# An antibody Fv against an HTH-like domain

The target is an HTH-like domain-containing protein from Pseudomonadota.

Target sequence: MPTKARKTWAQQLQQNYSVTIAMSCAIVGLSRCAYYYQPKLQDDSVMVSVLNAITDQHLRWGFPKYFNRIKKLGYQWNHKRVYRVYCELKLHLRVKRKKRIPPL

Starting Fv, numbered sequentially along each chain: VH: EVQLVQSGAEVKKPGDSLKISCKGSGYRFLVSPIGWVRQKPGKGLEWMGIIFPHDSDTRYSPSSLGQVSISVDKSISTAYLQWSSLKASDTAMYYCARIGGLGLGKDDDDNGEYWGQGTLVTVSS VL: QSVLTQPPSVSAAPGQKVTISCSGSNSDIGDKDVSWYQQLPETAPKLLIYEDDERASGIPDRFSGSKSGTSATLGITGLQTGDEADYYCGTWDGGRRYVVFGTGTKVTVL

Here is the predicted structure of the unmutated complex.
Amino acid sequence: MPTKARKTWAQQLQQNYSVTIAMSCAIVGLSRCAYYYQPKLQDDSVMVSVLNAITDQHLRWGFPKYFNRIKKLGYQWNHKRVYRVYCELKLHLRVKRKKRIPPL
Amino acid sequence: EVQLVQSGAEVKKPGDSLKISCKGSGYRFLVSPIGWVRQKPGKGLEWMGIIFPHDSDTRYSPSSLGQVSISVDKSISTAYLQWSSLKASDTAMYYCARIGGLGLGKDDDDNGEYWGQGTLVTVSS
Amino acid sequence: QSVLTQPPSVSAAPGQKVTISCSGSNSDIGDKDVSWYQQLPETAPKLLIYEDDERASGIPDRFSGSKSGTSATLGITGLQTGDEADYYCGTWDGGRRYVVFGTGTKVTVL
Repeated sequence: MPTKARKTWAQQLQQNYSVTIAMSCAIVGLSRCAYYYQPKLQDDSVMVSVLNAITDQHLRWGFPKYFNRIKKLGYQWNHKRVYRVYCELKLHLRVKRKKRIPPL
Repeated sequence: EVQLVQSGAEVKKPGDSLKISCKGSGYRFLVSPIGWVRQKPGKGLEWMGIIFPHDSDTRYSPSSLGQVSISVDKSISTAYLQWSSLKASDTAMYYCARIGGLGLGKDDDDNGEYWGQGTLVTVSS
Repeated sequence: QSVLTQPPSVSAAPGQKVTISCSGSNSDIGDKDVSWYQQLPETAPKLLIYEDDERASGIPDRFSGSKSGTSATLGITGLQTGDEADYYCGTWDGGRRYVVFGTGTKVTVL
């Protein structure tokens, strides 16, 4: 079984059962170091696609609404990572584009 | 246009292994999760689990956990449902779906929930 | 294991209205978007309604959805023989990546 498949299995055991990380790794035959390994480079292309799709439907939303929609859709990207991509796409520059109605 | 095309019907015996497929086309496969739904003869829809292709994160229903395996091959835009040892109680229609009612609300092609045509799996001696 | 409860069957004459209820807890219905599906005989399910009351593309306006408290409702007006099918409600929990389906309702056109 490949290391990536074993990591996925260990994570699901923890989510679906009350077991420790150490026990999950032992069950699937994975070292603790391999369990915590993260790739050096992250591919944001899917997050870009999701953010663009949401903005096409909700041009006037601010970041909190976009982030809450991403979570509602089931994506589990953290707040800082999503915010970085949001800024890289210049979406923060779209805020306050709607016309204000003056007070009476 | 968005399509989910499933592999053909299967007739198997208890103890056999099986891997059925669901190929997506007409959309960015990595962006949309694929769910699996089973329907036993004369029964309602039963959620089995879901995979997010971009990170291969998979979640199973309690009844499916440890009983089946959900996977993807990103290079051919295909999701799989796999048994190591079939039981007679696995006889059912199996659907894949681009997740349901979730209609991510963003699809250029339409309002976007798509179901495969179904794969009938019959397990009998 | 959450279950969304629907009546097993409803029936009406052509041209009449039927309604189908979908009942659950606040955590199953009240706090979540409800979808509705039509399953014609020997076919895959087809999305009718999403986000409680939004019609999917190509769905005629005689299909409608609503939600009040812990109950959701699908309405079908102008009932046609082609509407004879099984109907399911469903909910999606994005945090748990999990779907709950209703028990299903058979609509019979008399």

No binding was measured; every structure and outcome here is a computed prediction.

## The heavy chain at target Y75 and Q76

Round 1 makes VH S32F in CDR-H1, and the Fv is predicted to bind more tightly. Like the serine, the phenylalanine only grazes target Y75, while VH R59 loses its hydrogen bond to target Q76, so the contacts do not explain the gain. This variant becomes the reference, the best design so far.

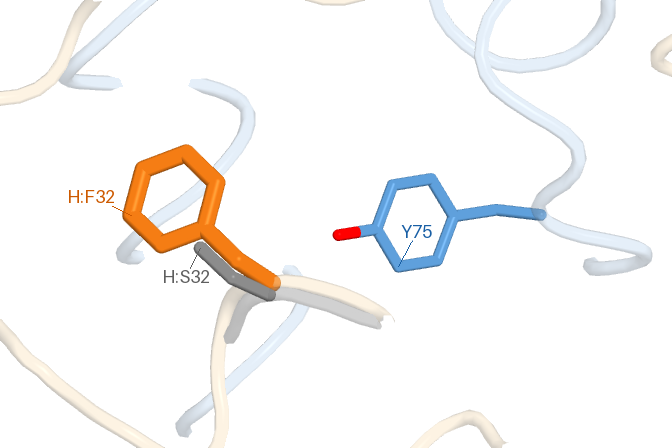
VH S32F beside target Y75, with the old side chain gray, the new one orange and the target blue. Only one of the repeated predictions is pictured each time, with dashes for its possible hydrogen bonds; only those that persist from model to model count as bonds in the text.

In round 2, as a result of VH R59F in CDR-H2, predicted affinity decreases. Both residues make only light contact with target Q76. Arginine can still offer that amide a hydrogen bond and phenylalanine cannot, which may be the difference. R59 stays.

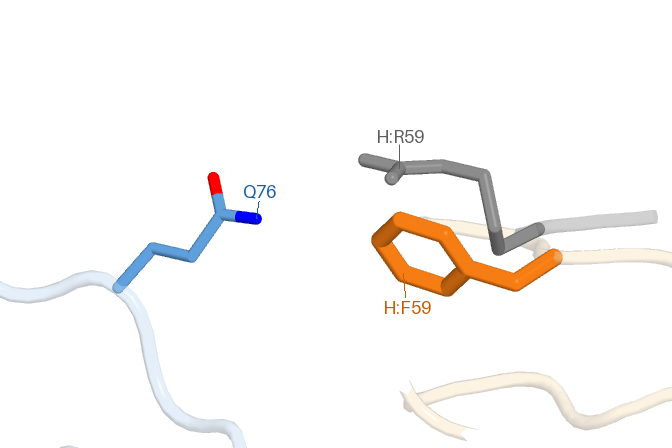
VH R59F beside target Q76.

In round 3, VH H54I seems, in the model, to diminish affinity sharply. This CDR-H2 histidine packs against target V46, Y75 and W77, whereas the variant cannot be placed with confidence. A flat ring probably fits among these aromatics better than a branched chain, so H54 is kept.

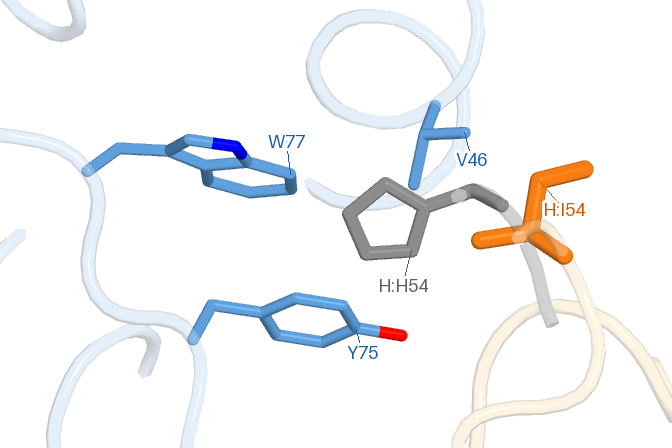
VH H54I with target V46, Y75 and W77.

## CDR-L3 and the target backbone

With VL R97S, round 4 gives an Fv predicted to bind much more loosely. The arginine hydrogen-bonds to the backbone of target G74 and lies against target Q76; with serine, no reliable complex emerges. Serine is presumably too short to do either job, and the reference stands.

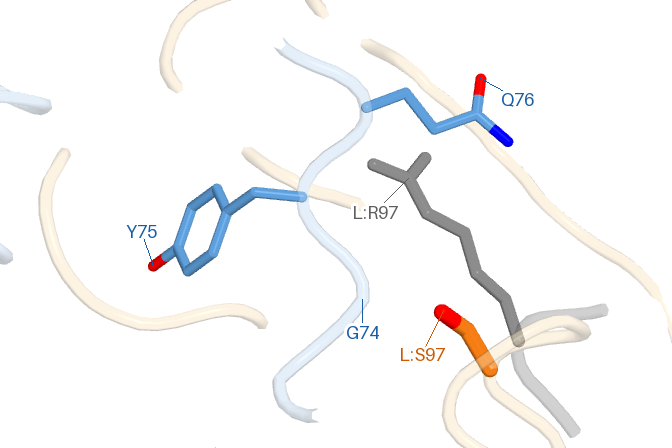
VL R97S with target G74, Y75 and Q76.

Round 5 combines VH G103W and VL R97H, and computed affinity falls steeply. The CDR-H3 glycine only brushes target R69, while the arginine holds target G74 and Q76. The variant's binding mode is uncertain, and neither substitution is kept. Losing R97 could suffice, given round 4, but the bulky tryptophan may contribute.

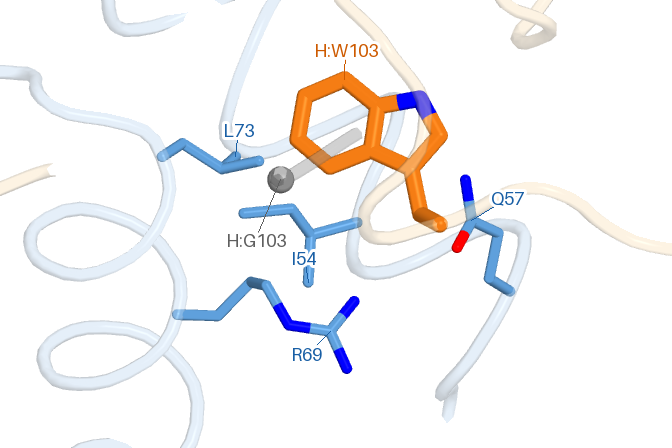
VH G103W overlaid on the earlier pose, near target I54, Q57, R69 and L73.

In round 6, VL W92N appears to weaken predicted binding greatly. Tryptophan donates a hydrogen bond to the backbone of target K72 and packs against target L73. Asparagine can also donate but offers little nonpolar surface, which may be why no convincing pose is found. It is discarded.

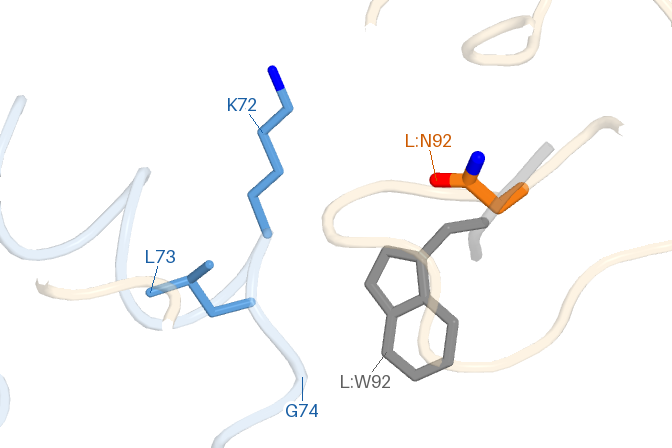
VL W92N overlaid on the earlier pose, with target K72, L73 and G74.

Round 7 pairs VH L30M with VL W92F, and the model has this Fv binding more tightly. Methionine, like leucine, just skims target V46. Phenylalanine gives up the bond to target K72 but packs against target L73 and G74, and VH R28 gains hydrogen bonds to the side chain and backbone of target S45. Neither substitution can be credited alone, though with round 6 this suggests that the ring at VL 92 matters more than its hydrogen bond. Both enter the reference.

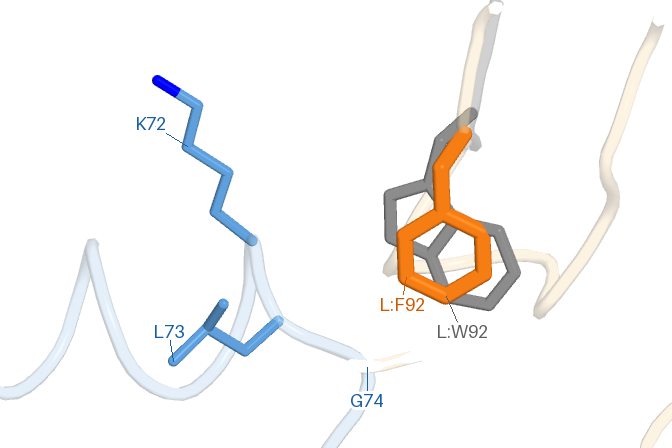
VL W92F with target K72, L73 and G74.

## CDR-H1 and CDR-H3

After VH F32M in round 8, predicted affinity holds about level. Methionine touches target Y75 as lightly as phenylalanine does, so this position seems not to require an aromatic ring. The reference keeps F32.

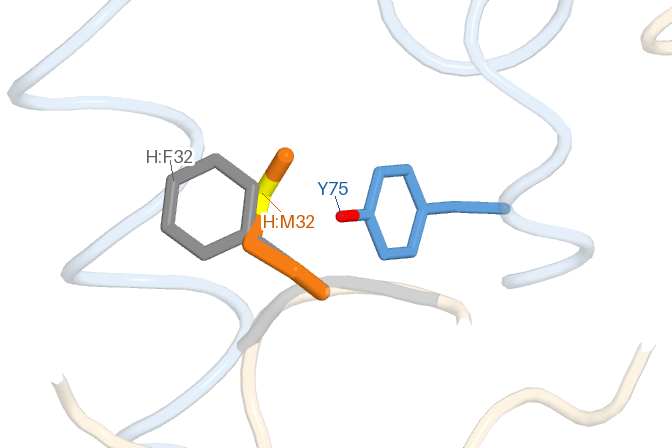
VH F32M beside target Y75.

In round 9, VH G103K seems to enhance modelled affinity. Glycine has no steady contact in this reference, while lysine lightly touches target A53 and Q57. Neighboring VH L102 now packs against target V50 and A53, although a salt bridge between VL E51 and target R69 is lost. The benefit may be indirect, with lysine settling the loop so that L102 meets the helix. K103 joins the reference.

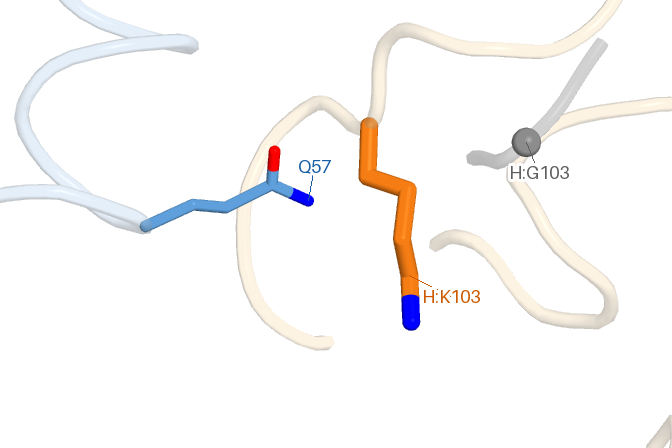
VH G103K beside target Q57, with the old binder overlaid on the new pose.

Round 10 brings VH K103Q and VL R97T, and binding is predicted to be far looser. The lysine grazes target A53 and Q57, and the arginine grips target G74 and Q76; without them the pose is unresolved. Threonine probably lacks arginine's reach, but the glutamine's effect cannot be separated out. Both are dropped.

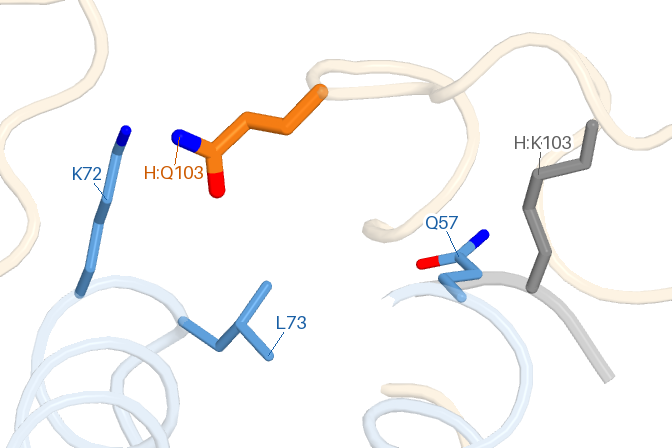
VH K103Q overlaid on the earlier pose, near target Q57, K72 and L73.

As a result of VH L102F in round 11, computed affinity declines. Leucine spans target V50, A53 and L73, while phenylalanine keeps only L73. VH L104 picks up target A53, but VH R28 loses its bond to the backbone of target S45. The rigid ring apparently fits this patch less well, so L102 remains.

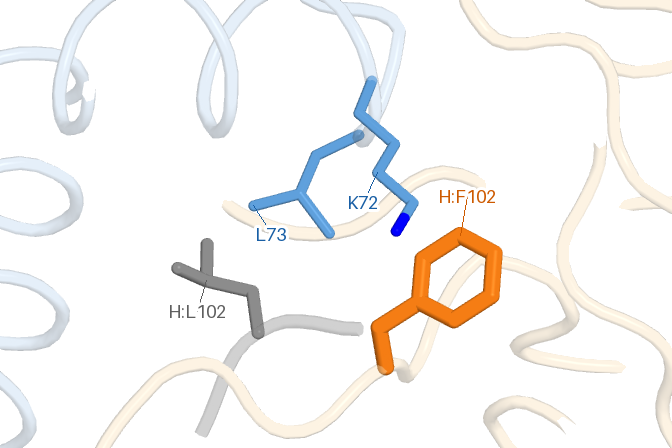
VH L102F near target K72 and L73, with the old binder overlaid on the new pose.

## Around target L73 to Y75

In round 12, VH F52T with VL G94E looks to cut predicted affinity severely. F52 in CDR-H2 packs against target G74 and Y75, and G94 in CDR-L3 skirts target K71 through G74. The variant has no dependable pose. Lost aromatic packing, crowding by glutamate, or both could be responsible, and neither substitution is retained.

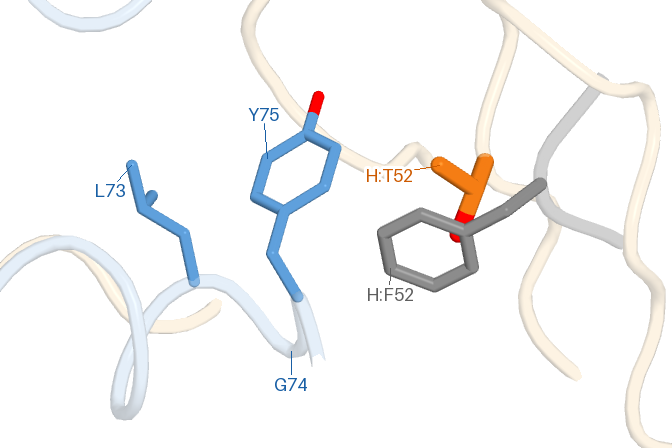
VH F52T with target L73, G74 and Y75.

With VH V31N and VL R97T, the round 13 Fv is expected to bind much more weakly. The CDR-H1 valine rests against target S49 and makes a backbone hydrogen bond to target Y75. The model cannot settle on a pose, but since R97 and its hold on target G74 are also gone, this says little about asparagine itself. The reference is unchanged.

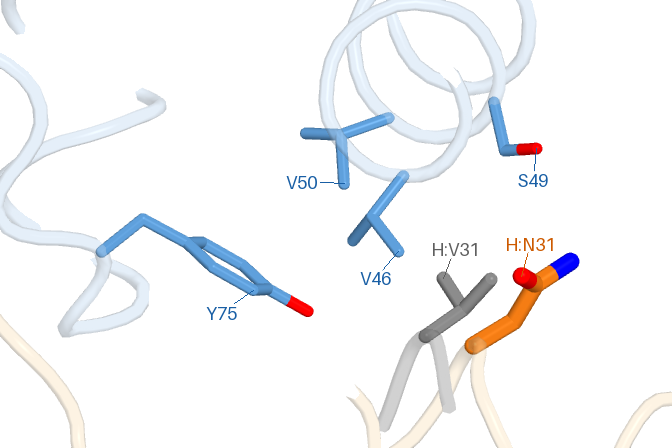
VH V31N overlaid on the earlier pose, with target V46, S49, V50 and Y75.

Round 14 applies VH G101H and VH K103G, and modelled affinity drops markedly. Histidine packs against target L73, which glycine only grazed, while position 103 loses its light contact with target A53 and Q57. Undoing round 9 probably costs something, and histidine may also constrain the loop. The pair is set aside.

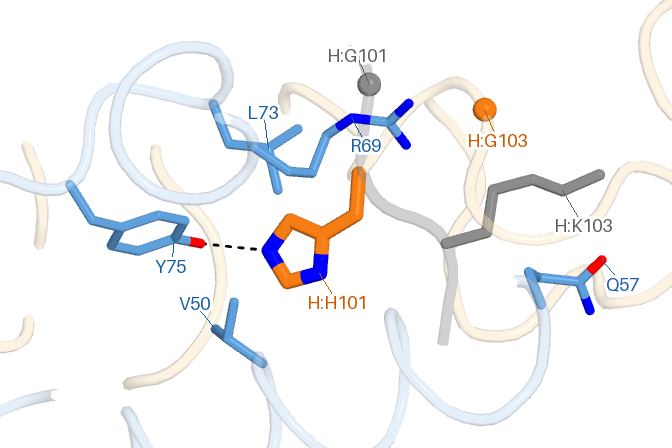
VH G101H and K103G with target V50, Q57, R69, L73 and Y75.

In round 15, VH K103L is predicted to diminish affinity greatly. Lysine sits by target A53 and Q57, but leucine packs against target L73, and VH L102 loses target V50, A53 and L73. The new leucine seems to displace its neighbor, trading a broad contact for a narrow one. K103 stays.

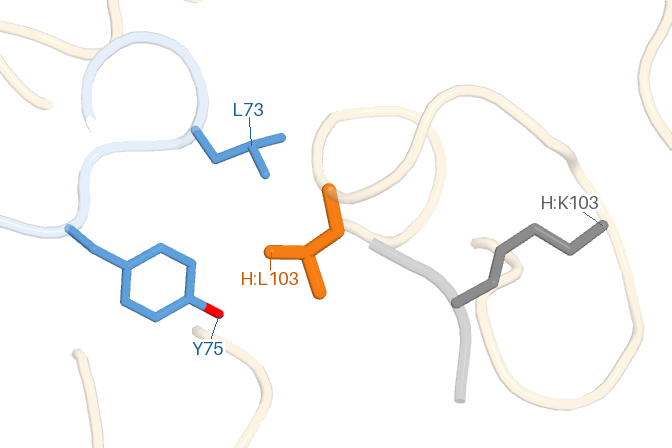
VH K103L near target L73 and Y75, with the old binder overlaid on the new pose.

Round 16 makes VH P33S and VL G94E, and the predicted binding is far looser. The CDR-H1 proline brushes target Y75, the glycine borders target K71 through G74, and the variant cannot be positioned reliably. G94E is shared with round 12, which casts suspicion on it, though it is never tested alone. Both are rejected.

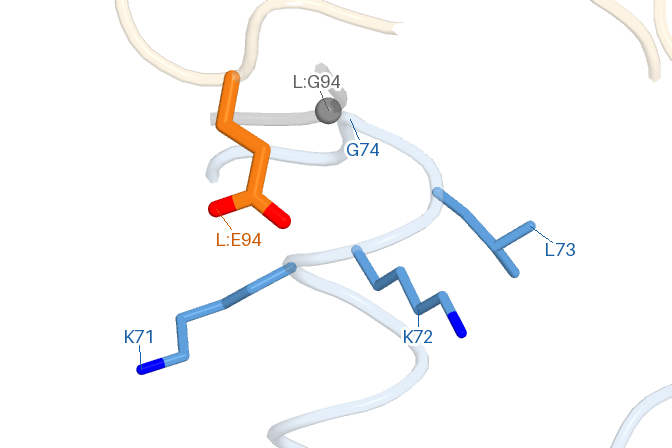
VL G94E overlaid on the earlier pose, with target K71, K72, L73 and G74.

## What the target wants

The best design is the round 9 reference, carrying VH L30M, S32F and G103K with VL W92F. It is predicted to bind far better than the start, with moderate confidence in its interface.

Final Fv: VH: EVQLVQSGAEVKKPGDSLKISCKGSGYRFMVFPIGWVRQKPGKGLEWMGIIFPHDSDTRYSPSSLGQVSISVDKSISTAYLQWSSLKASDTAMYYCARIGGLKLGKDDDDNGEYWGQGTLVTVSS VL: QSVLTQPPSVSAAPGQKVTISCSGSNSDIGDKDVSWYQQLPETAPKLLIYEDDERASGIPDRFSGSKSGTSATLGITGLQTGDEADYYCGTFDGGRRYVVFGTGTKVTVL

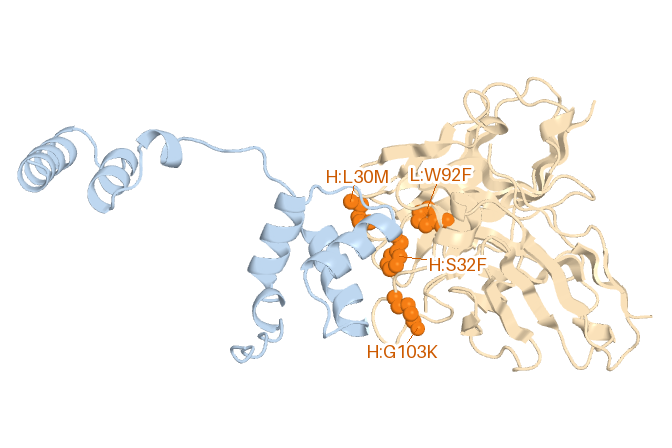
The final complex, with the target pale blue, the binder pale orange and the changed side chains as orange spheres.

The predictions favor rings around the target's L73 to W77 stretch: VL F92 on L73, VH F52 on G74 and Y75, and VH H54 against V46, Y75 and W77. The target's V50, A53 and L73 patch prefers leucine at VH 102, with lysine next door at VH 103.

Long polar side chains complete the interface. VL R97 bonds to the backbone of target G74, VH R28 to target S45 and S49, and VH R59 to target Q76, a bond present again in the final model. VL D33 forms a salt bridge with target K72, and the backbone of VH V31 bonds to target Y75.

The models argue against replacing VL R97, since every variant lacking it fares far worse. They also disfavor isoleucine at VH 54, asparagine at VL 92, phenylalanine at VH 59 or 102, leucine at VH 103 and, less certainly, glutamate at VL 94.